# Binding an aromatic and polar face of a TACK group transcriptional regulator

This site poses a mixed chemical problem: a binder must cover tyrosine rings and small alanines while accommodating the hydroxyls, amides and positive charges around them. The target is a transcriptional regulator from the TACK group, possibly a single domain of it, and the binder is a helical minibinder of 75 residues.

Target sequence: MLTPYEVIVKSALPAIRGLLVRELYTKYGFKQIEIAESLHITQAAVSYYLTYSRGKYIDMLMKHDDILEMIYKLAEDVNNRRLELTELMIRINNIIVVMMKKKYLCDLHKILEPNIDVNNCNLCPEISSHLQT

Starting design: MDEFKKELSKAKSIEEIVAVAAKYKQKADRDLDDDEDIMEATKAIMEHVKNFAKNNGFDVDEVLDELEEELLENQ

In silico complex, binder last:
């Protein structure tokens, strides 16, 4: 049985990174080395997200316009002013917290653990009830 | 690239694939800035992972979890 934290690490976080990398590459014309420097990751990781993404997790994120809007705004800000690592981590954390509060992780959890009963689970909203975005 | 593909072809476990990827990650950050070269190496790794998983009965996502963790690490 996976905790919400494990679900985030295995699905939501890679999908957010993948969309962010893709947006910088395709919309803003960044070279892979520029993306790596801006996101504080390796060029190999950037190439991984551009060449072979886990589309099923990205498809689940794309159902939620509010999450997409946060990701697109983050990409725009990276293009305009270069974010320090701390600010980048906070922005990504805020996206994750919104996903927890709105119960957006359940579809991802079900992909990872098909037998989980997400209909009766209120764990993510309860864990995140005191977190701010 | 020829040395990298040769070393990759010898990798017969998840641990060995990740080790080859770790060497590639370091070389890419130091020596490569051509997007085509980086993508070619990544495609070779992905093809090897797919074949390895098929031939050994692994879930591709399990191998990708290990690979992704290694590739994201800056240090």
């Amino acid at each position: 049985m996976l905790t919400p934290y494990e679900v985030i690490v295995k699905s939501a976080l890679p999908a957010i990174r993948g969309l962010l990398v893709r947006e910088l590459y395709t919309k803003y014309g960044f070279k892979q080395i520029e993306i790596a420097e801006s996101l504080h990751i390796t060029q190999a990781a950037v190439s991984y997200y551009l060449t072979y993404s886990r589309g099923k997790y990205i498809d689940m994120l794309m159902k939620h316009d509010d999450i997409l809007e946060m990701i697109y705004k983050l990409a725009e800000d990276v293009n305009n002013r270069r974010l320090e690592l701390t600010e980048l981590m906070i922005r990504i954390n805020n996206i994750i917290v919104v996903m927890m509060k709105k119960k957006y992780l359940c579809d991802l959890h079900k992909i990872l653990e098909p037998n989980i009963d997400v209909n009766n689970c209120n764990l993510c909203p309860e864990i995140s009830s005191h977190l701010q975005t | 690239m020829d040395e990298f593909k040769k070393e990759l072809s010898k990798a017969k476990s998840i641990e060995e694939i990740v080790a080859v990827a770790a060497k590639y990650k370091q070389k890419a950050d130091r020596d490569l800035d051509d997007d085509e070269d980086i993508m070619e190496a990544t495609k070779a790794i992905m093809e090897h992972v797919k074949n390895f998983a098929k031939n050994n009965g692994f879930d591709v996502d399990e191998v990708l979890d290990e690979l992704e963790e290694e590739l994201l690490e800056n240090q």

All structures and binding effects here are model predictions, so experiments could show something different.

## The central helix and its flanks

The first variant changes the binder by D to L at position 33, T to D at position 42 and N to Q at position 74. Binder D33 grazes target Q43, and N74 contacts target H40 and I41. Binder T42, in helix 3, hydrogen-bonds to target S47 and rests against T51. Together the mutations severely hurt predicted binding. No reliable complex emerges; burying a charge at position 42 is a plausible cause, though it is not tested alone.

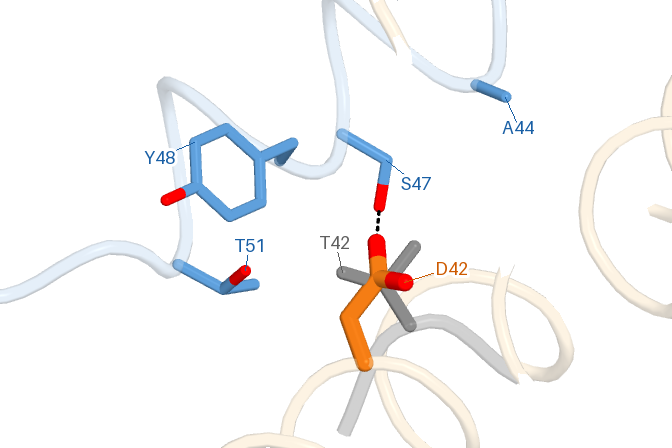
T to D at position 42 beside target S47 and T51, with the old side chain gray, the new one orange and target residues blue. Only one of the repeated predictions is pictured each time, with dashes for its possible hydrogen bonds; only those that persist from model to model count as bonds in the text.

Next comes M to L at position 39, where the helix 3 methionine lies against target Y25, Q32 and L50. The result is predicted to bind about as tightly as the start, and is not kept. Leucine retains those partners and adds target S47, suggesting that either nonpolar side chain suits the patch.

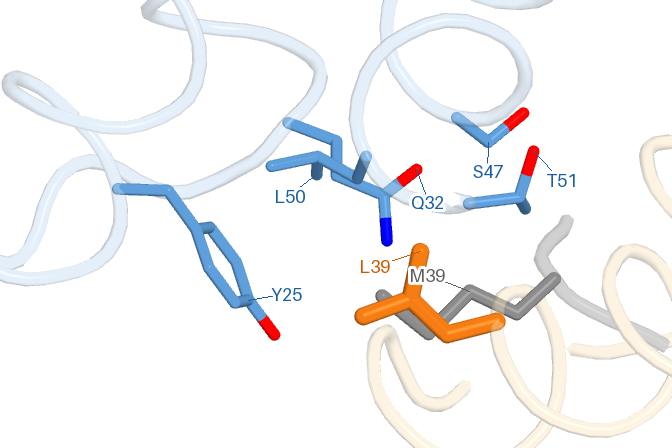
M to L at position 39, with target Y25, Q32, S47 and L50.

Another variant combines L to F at position 32, D to R at position 35 and M to A at position 46. Binder L32 and D35 hydrogen-bond to target Q43 and Q32 respectively, while M46 covers target Y48 and Y52. In this model, binding appears far worse. There is no dependable pose to inspect, but arginine may be repelled by target K31, and alanine may leave the tyrosines uncovered.

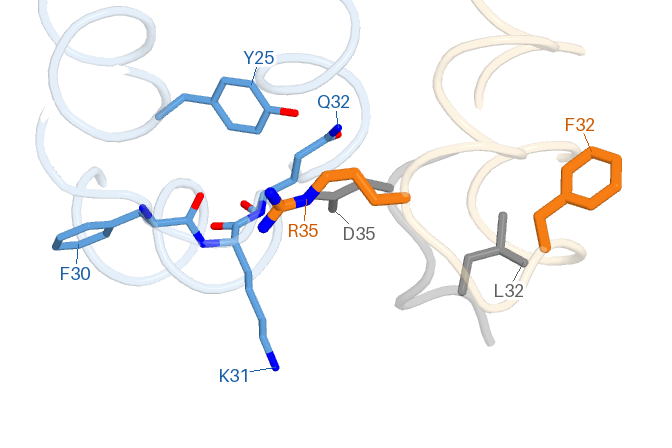
D to R at position 35 and L to F at position 32, with target Y25, K31 and Q32.

Consider D to N at position 29, M to L at position 39 and L to M at position 64. Binder D29, in helix 2, meets target T42 and Q43; M39 occupies the target's Y25 patch; and L64, in helix 4, meets target Y52 and R54. The combination helps predicted binding and becomes the best design so far. N29 now touches target A44, L39 adds target S47, and M64 lies across target Y48 and Y52, with a backbone hydrogen bond to Y48. Since L39 alone is neutral, the gain probably involves position 29 or 64.

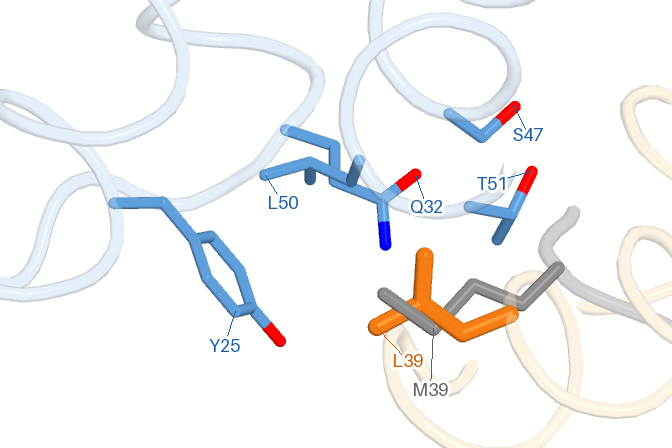
M to L at position 39, among target Y25, Q32, L50 and T51.

## The contacts around target Q32 and A44

Under evaluation next is D to Q at position 35, where the helix 3 aspartate hydrogen-bonds with target Q32. This variant is predicted to bind more loosely than the best design so far. Glutamine preserves the hydrogen bonds and reaches target K31, but binder L39 and K43 lose target Y25 and T51 respectively. The short, acidic aspartate may seat the helix better.

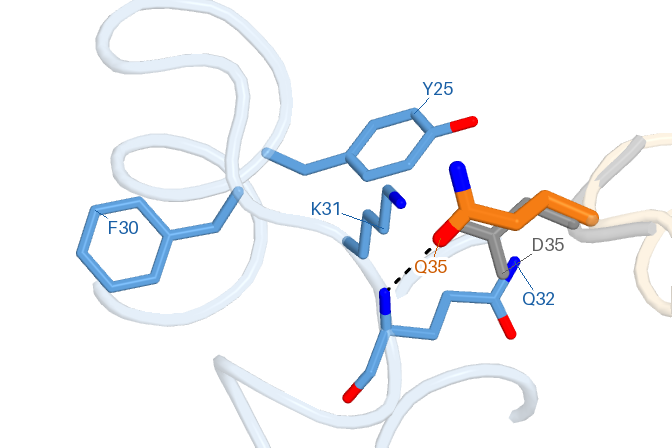
D to Q at position 35, with target Y25, K31 and Q32.

K to N at position 25, N to T at position 29 and L to F at position 39 come together. Binder K25 hydrogen-bonds to target S47, both K25 and N29 touch target A44, and L39 fills the target's Y25 patch. Modelled binding appears no better or worse, and the set is dropped. N25 bonds to the target's A44 backbone, T29 touches target Q43 and A44, and F39 rests on target L50 and T51. New contacts may simply offset lost ones.

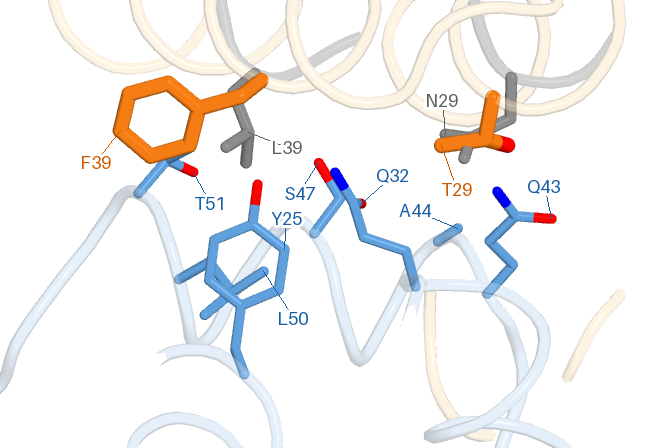
L to F at position 39 and N to T at position 29, with target Q43, A44, L50 and T51.

Take N to M at position 29, D to L at position 35 and K to M at position 50, whose original residues contact target A44, Q32 and Y52 respectively. The set greatly hurts predicted binding. M29 shifts to target Q43 and M50 stays on target Y52, while L35 touches target Q32 without hydrogen bonds. Losing those bonds is a likely contributor.

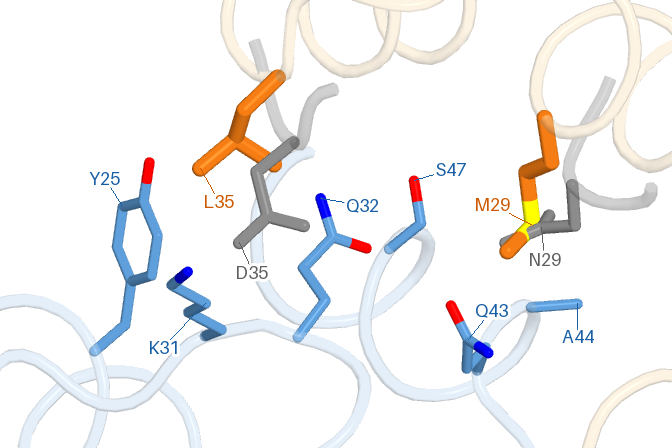
D to L at position 35 and N to M at position 29, with target Q32, Q43 and A44.

D to L at position 35 is also tried with D to N at position 61 and E to D at position 68. Binder D35 bonds to target Q32, D61 pairs with target K56, and E68 pairs with target R54 while contacting P14, Y48 and Y49. The result is a far looser binder by prediction. No pose is trustworthy, perhaps because polar contacts on helices 3 and 4 are weakened at once.

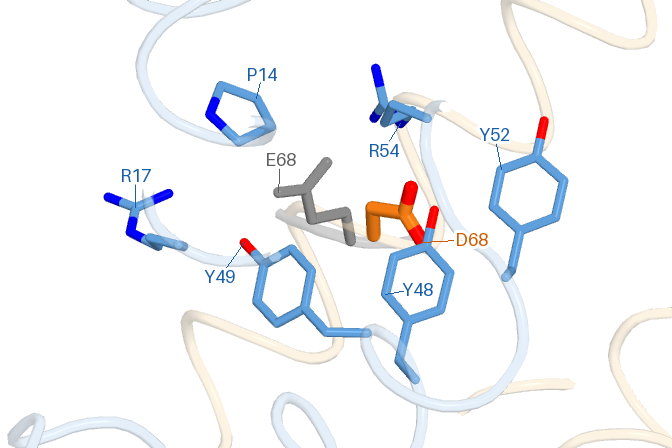
E to D at position 68, overlaid on the earlier design's pose, with target P14, Y48, Y49 and R54.

## The tyrosine cluster and neighbouring alanines

The next variant carries Q to F at position 26, M to I at position 46 and E to Q at position 69. Of the old residues, only M46 has a steady partner, target Y48. In this model the binder appears better at binding, and all three mutations carry forward. F26 reaches target A44, I46 spans target Y48, T51 and Y52, and Q69 makes no lasting contact. Broader nonpolar coverage is the likely benefit.

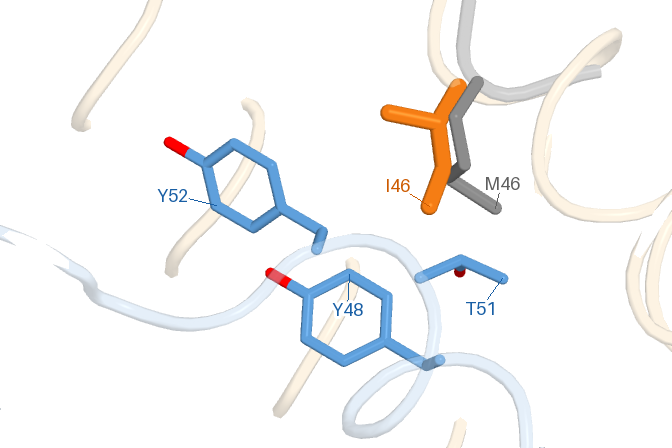
M to I at position 46, with target Y48, T51 and Y52.

Now consider S to A at position 9, N to D at position 29 and N to P at position 74. Binder S9 is off the interface, N29 touches target A44, and N74 brushes target T42. Predicted binding hardly changes, so the set is not kept. A9 has no partner, D29 adds a hydrogen bond to the target's A44 backbone, and P74 leans on target T42. These additions bring no evident net gain.

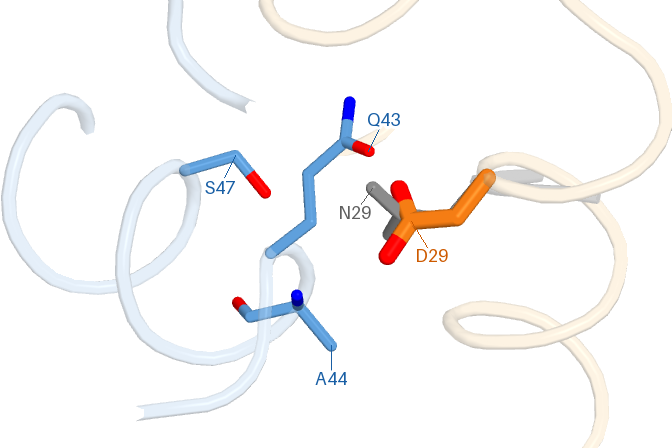
N to D at position 29, with target Q43, A44 and S47.

F to T at position 26 replaces the helix 2 ring resting on target A44. The computed result is a looser binder than the best design so far. Threonine makes no steady contact, much like the original glutamine, which suggests that a large nonpolar side chain is useful for covering this alanine.

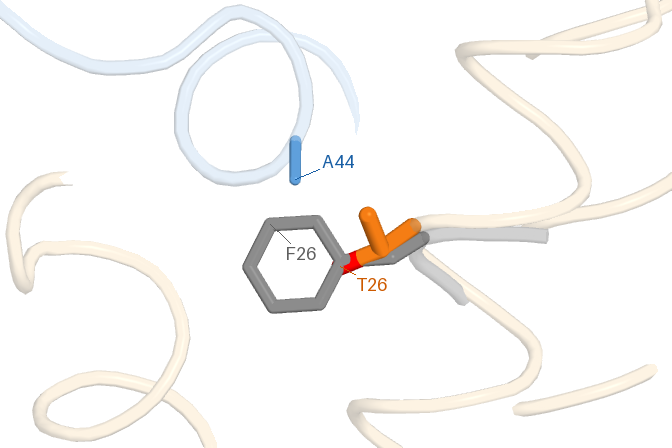
F to T at position 26, with target A44.

Another set is L to Q at position 39, M to F at position 64 and L to A at position 71. Binder L39 covers the target's Y25 patch, M64 covers target Y48 and Y52, and L71 contacts target T42, A44 and Y48. Modelled binding appears far worse. Q39 makes only a hydrogen bond to target Y25, and F64 loses target Y48, although A71 keeps its partners and adds target A45. Binder F26 also leaves target A44. Reduced nonpolar burial probably matters, but no single mutation can be blamed.

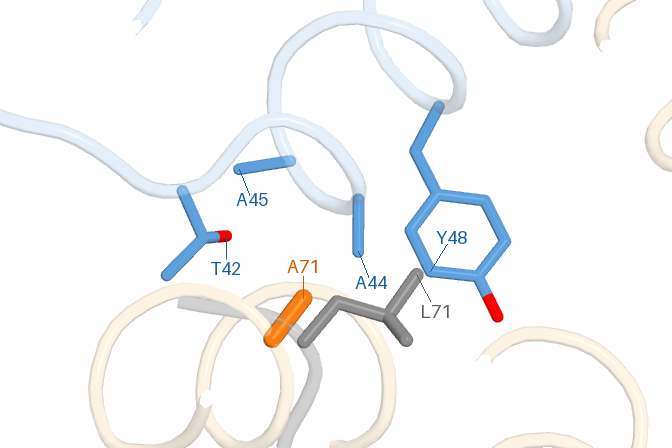
L to A at position 71, with target T42, A44, A45 and Y48.

## The basic patch and the interface edges

Let's look at K to F at position 25, K to V at position 50 and E to I at position 68. Binder K25 contacts target A44 and S47, K50 touches target Y52, and E68 bonds to target Y49 and R54. Predicted binding is essentially unchanged, and the set is left behind. F25 meets target Y48, V50 only skims target Y52, and I68 lies against target A45, Y48 and Y49. Nonpolar packing may compensate for the lost polar bonds.

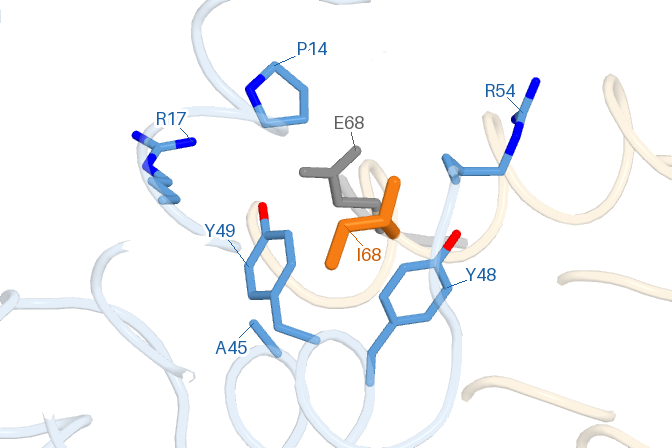
E to I at position 68, with target A45, Y48, Y49 and R54.

D to G at position 65 removes a helix 4 side chain that forms a salt bridge with target R54. The variant is predicted to bind more tightly than the best design so far, and replaces it. Glycine scarcely contacts target Y48 and R54, but binder E68 regains target P14 and L71 gains target A45. Although glycine usually destabilizes helices, its small size may let this one settle closer.

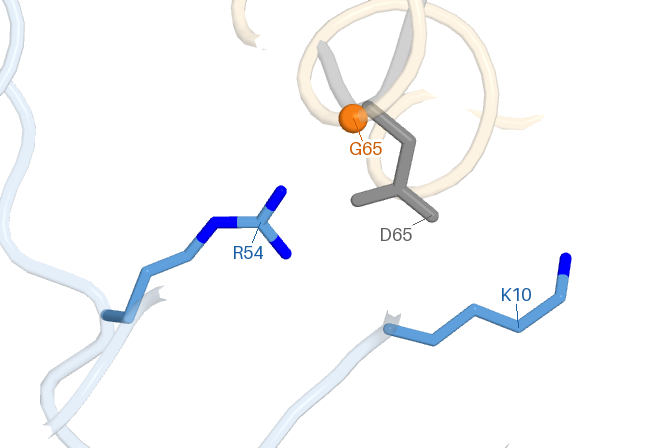
D to G at position 65, with target K10 and R54.

Next door, E to Q at position 66 alters a residue with no steady target partner. In this model it leaves binding no better or worse, and is not retained. Glutamine finds no partner either, so this charge probably matters little.

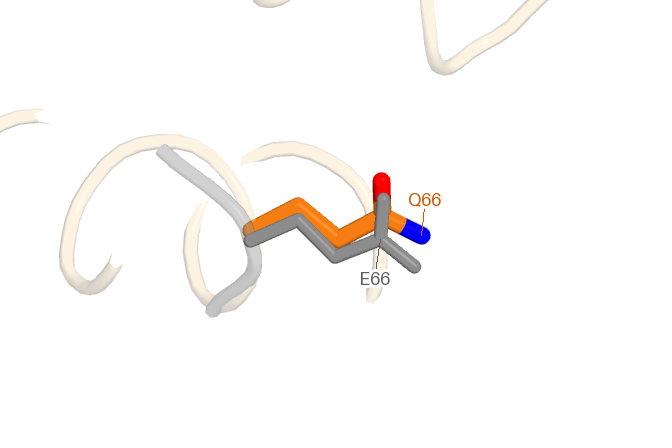
E to Q at position 66, with no target residue near enough to draw.

Turn to E to I at position 36, where the helix 3 glutamate just brushes target Y25. It severely hurts predicted binding. No convincing complex forms, and so slight an original contact does not explain the loss.

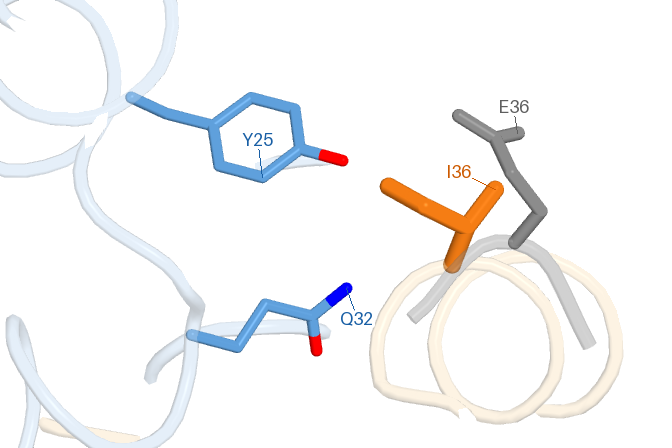
E to I at position 36, overlaid on the earlier design's pose, with target Y25 and Q32.

D to G at position 33, F to L at position 58 and D to E at position 61 are evaluated together. The first two are loop residues without steady target contacts, while D61 pairs with target K56. The variant is predicted to bind far more loosely. E61 switches to target Y52 and R54, binder L72 loses target R17, and G33 and L58 stay off the interface. Either the redirected charge or altered binder loops could be responsible.

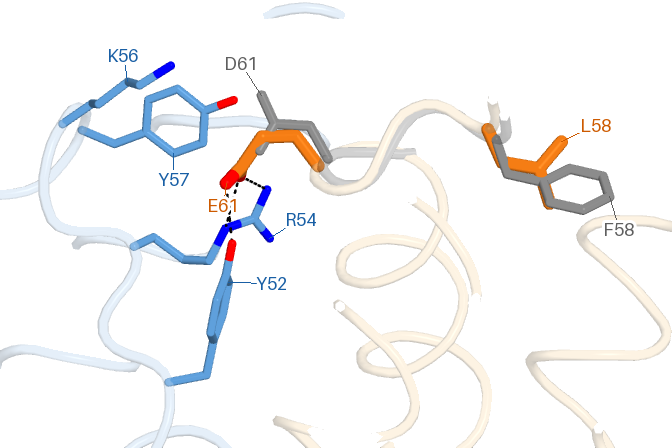
D to E at position 61 and F to L at position 58, with target Y52, R54 and K56.

## The whole interface

The overall best design is the variant that introduces G65, which also carries F26, N29, L39, I46, M64 and Q69. It is predicted to bind far better than the start, with a confidently modelled interface.

Final design: MDEFKKELSKAKSIEEIVAVAAKYKFKANRDLDDDEDILEATKAIIEHVKNFAKNNGFDVDEVMGELEQELLENQ

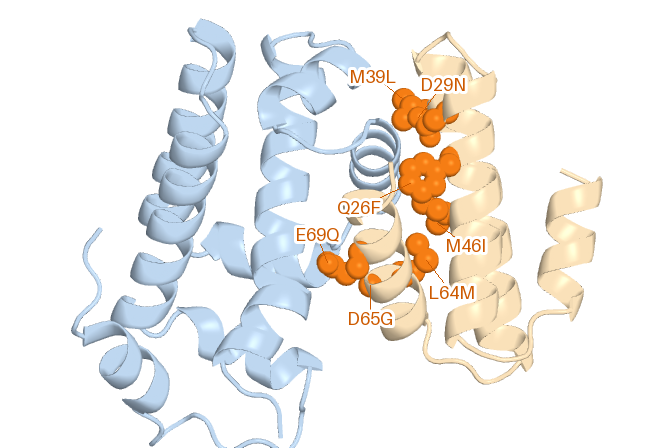
The final complex, with the target pale blue, the binder pale orange and side chains that differ from the start as orange spheres.

The predictions favor a nonpolar centre: binder I46 and M64 over target Y48 and Y52, large side chains such as F26 and L71 against target A44, and leucine or methionine at position 39 beside target Y25 and L50.

Around that centre, they favor aspartate at binder position 35 for target Q32, and glycine over aspartate at position 65. The best design also keeps binder T42 against target S47 and T51, D61 paired with target K56, and E68 paired with target R17 and R54, although isoleucine at position 68 is tolerated in one combination.

The predictions argue most directly against glutamine at binder position 35, threonine at 26 and isoleucine at 36. A charge at 42, a polar residue at 39, alanine at 46 or 71 and replacement of D61 also warrant caution, though that evidence comes only from combined mutations.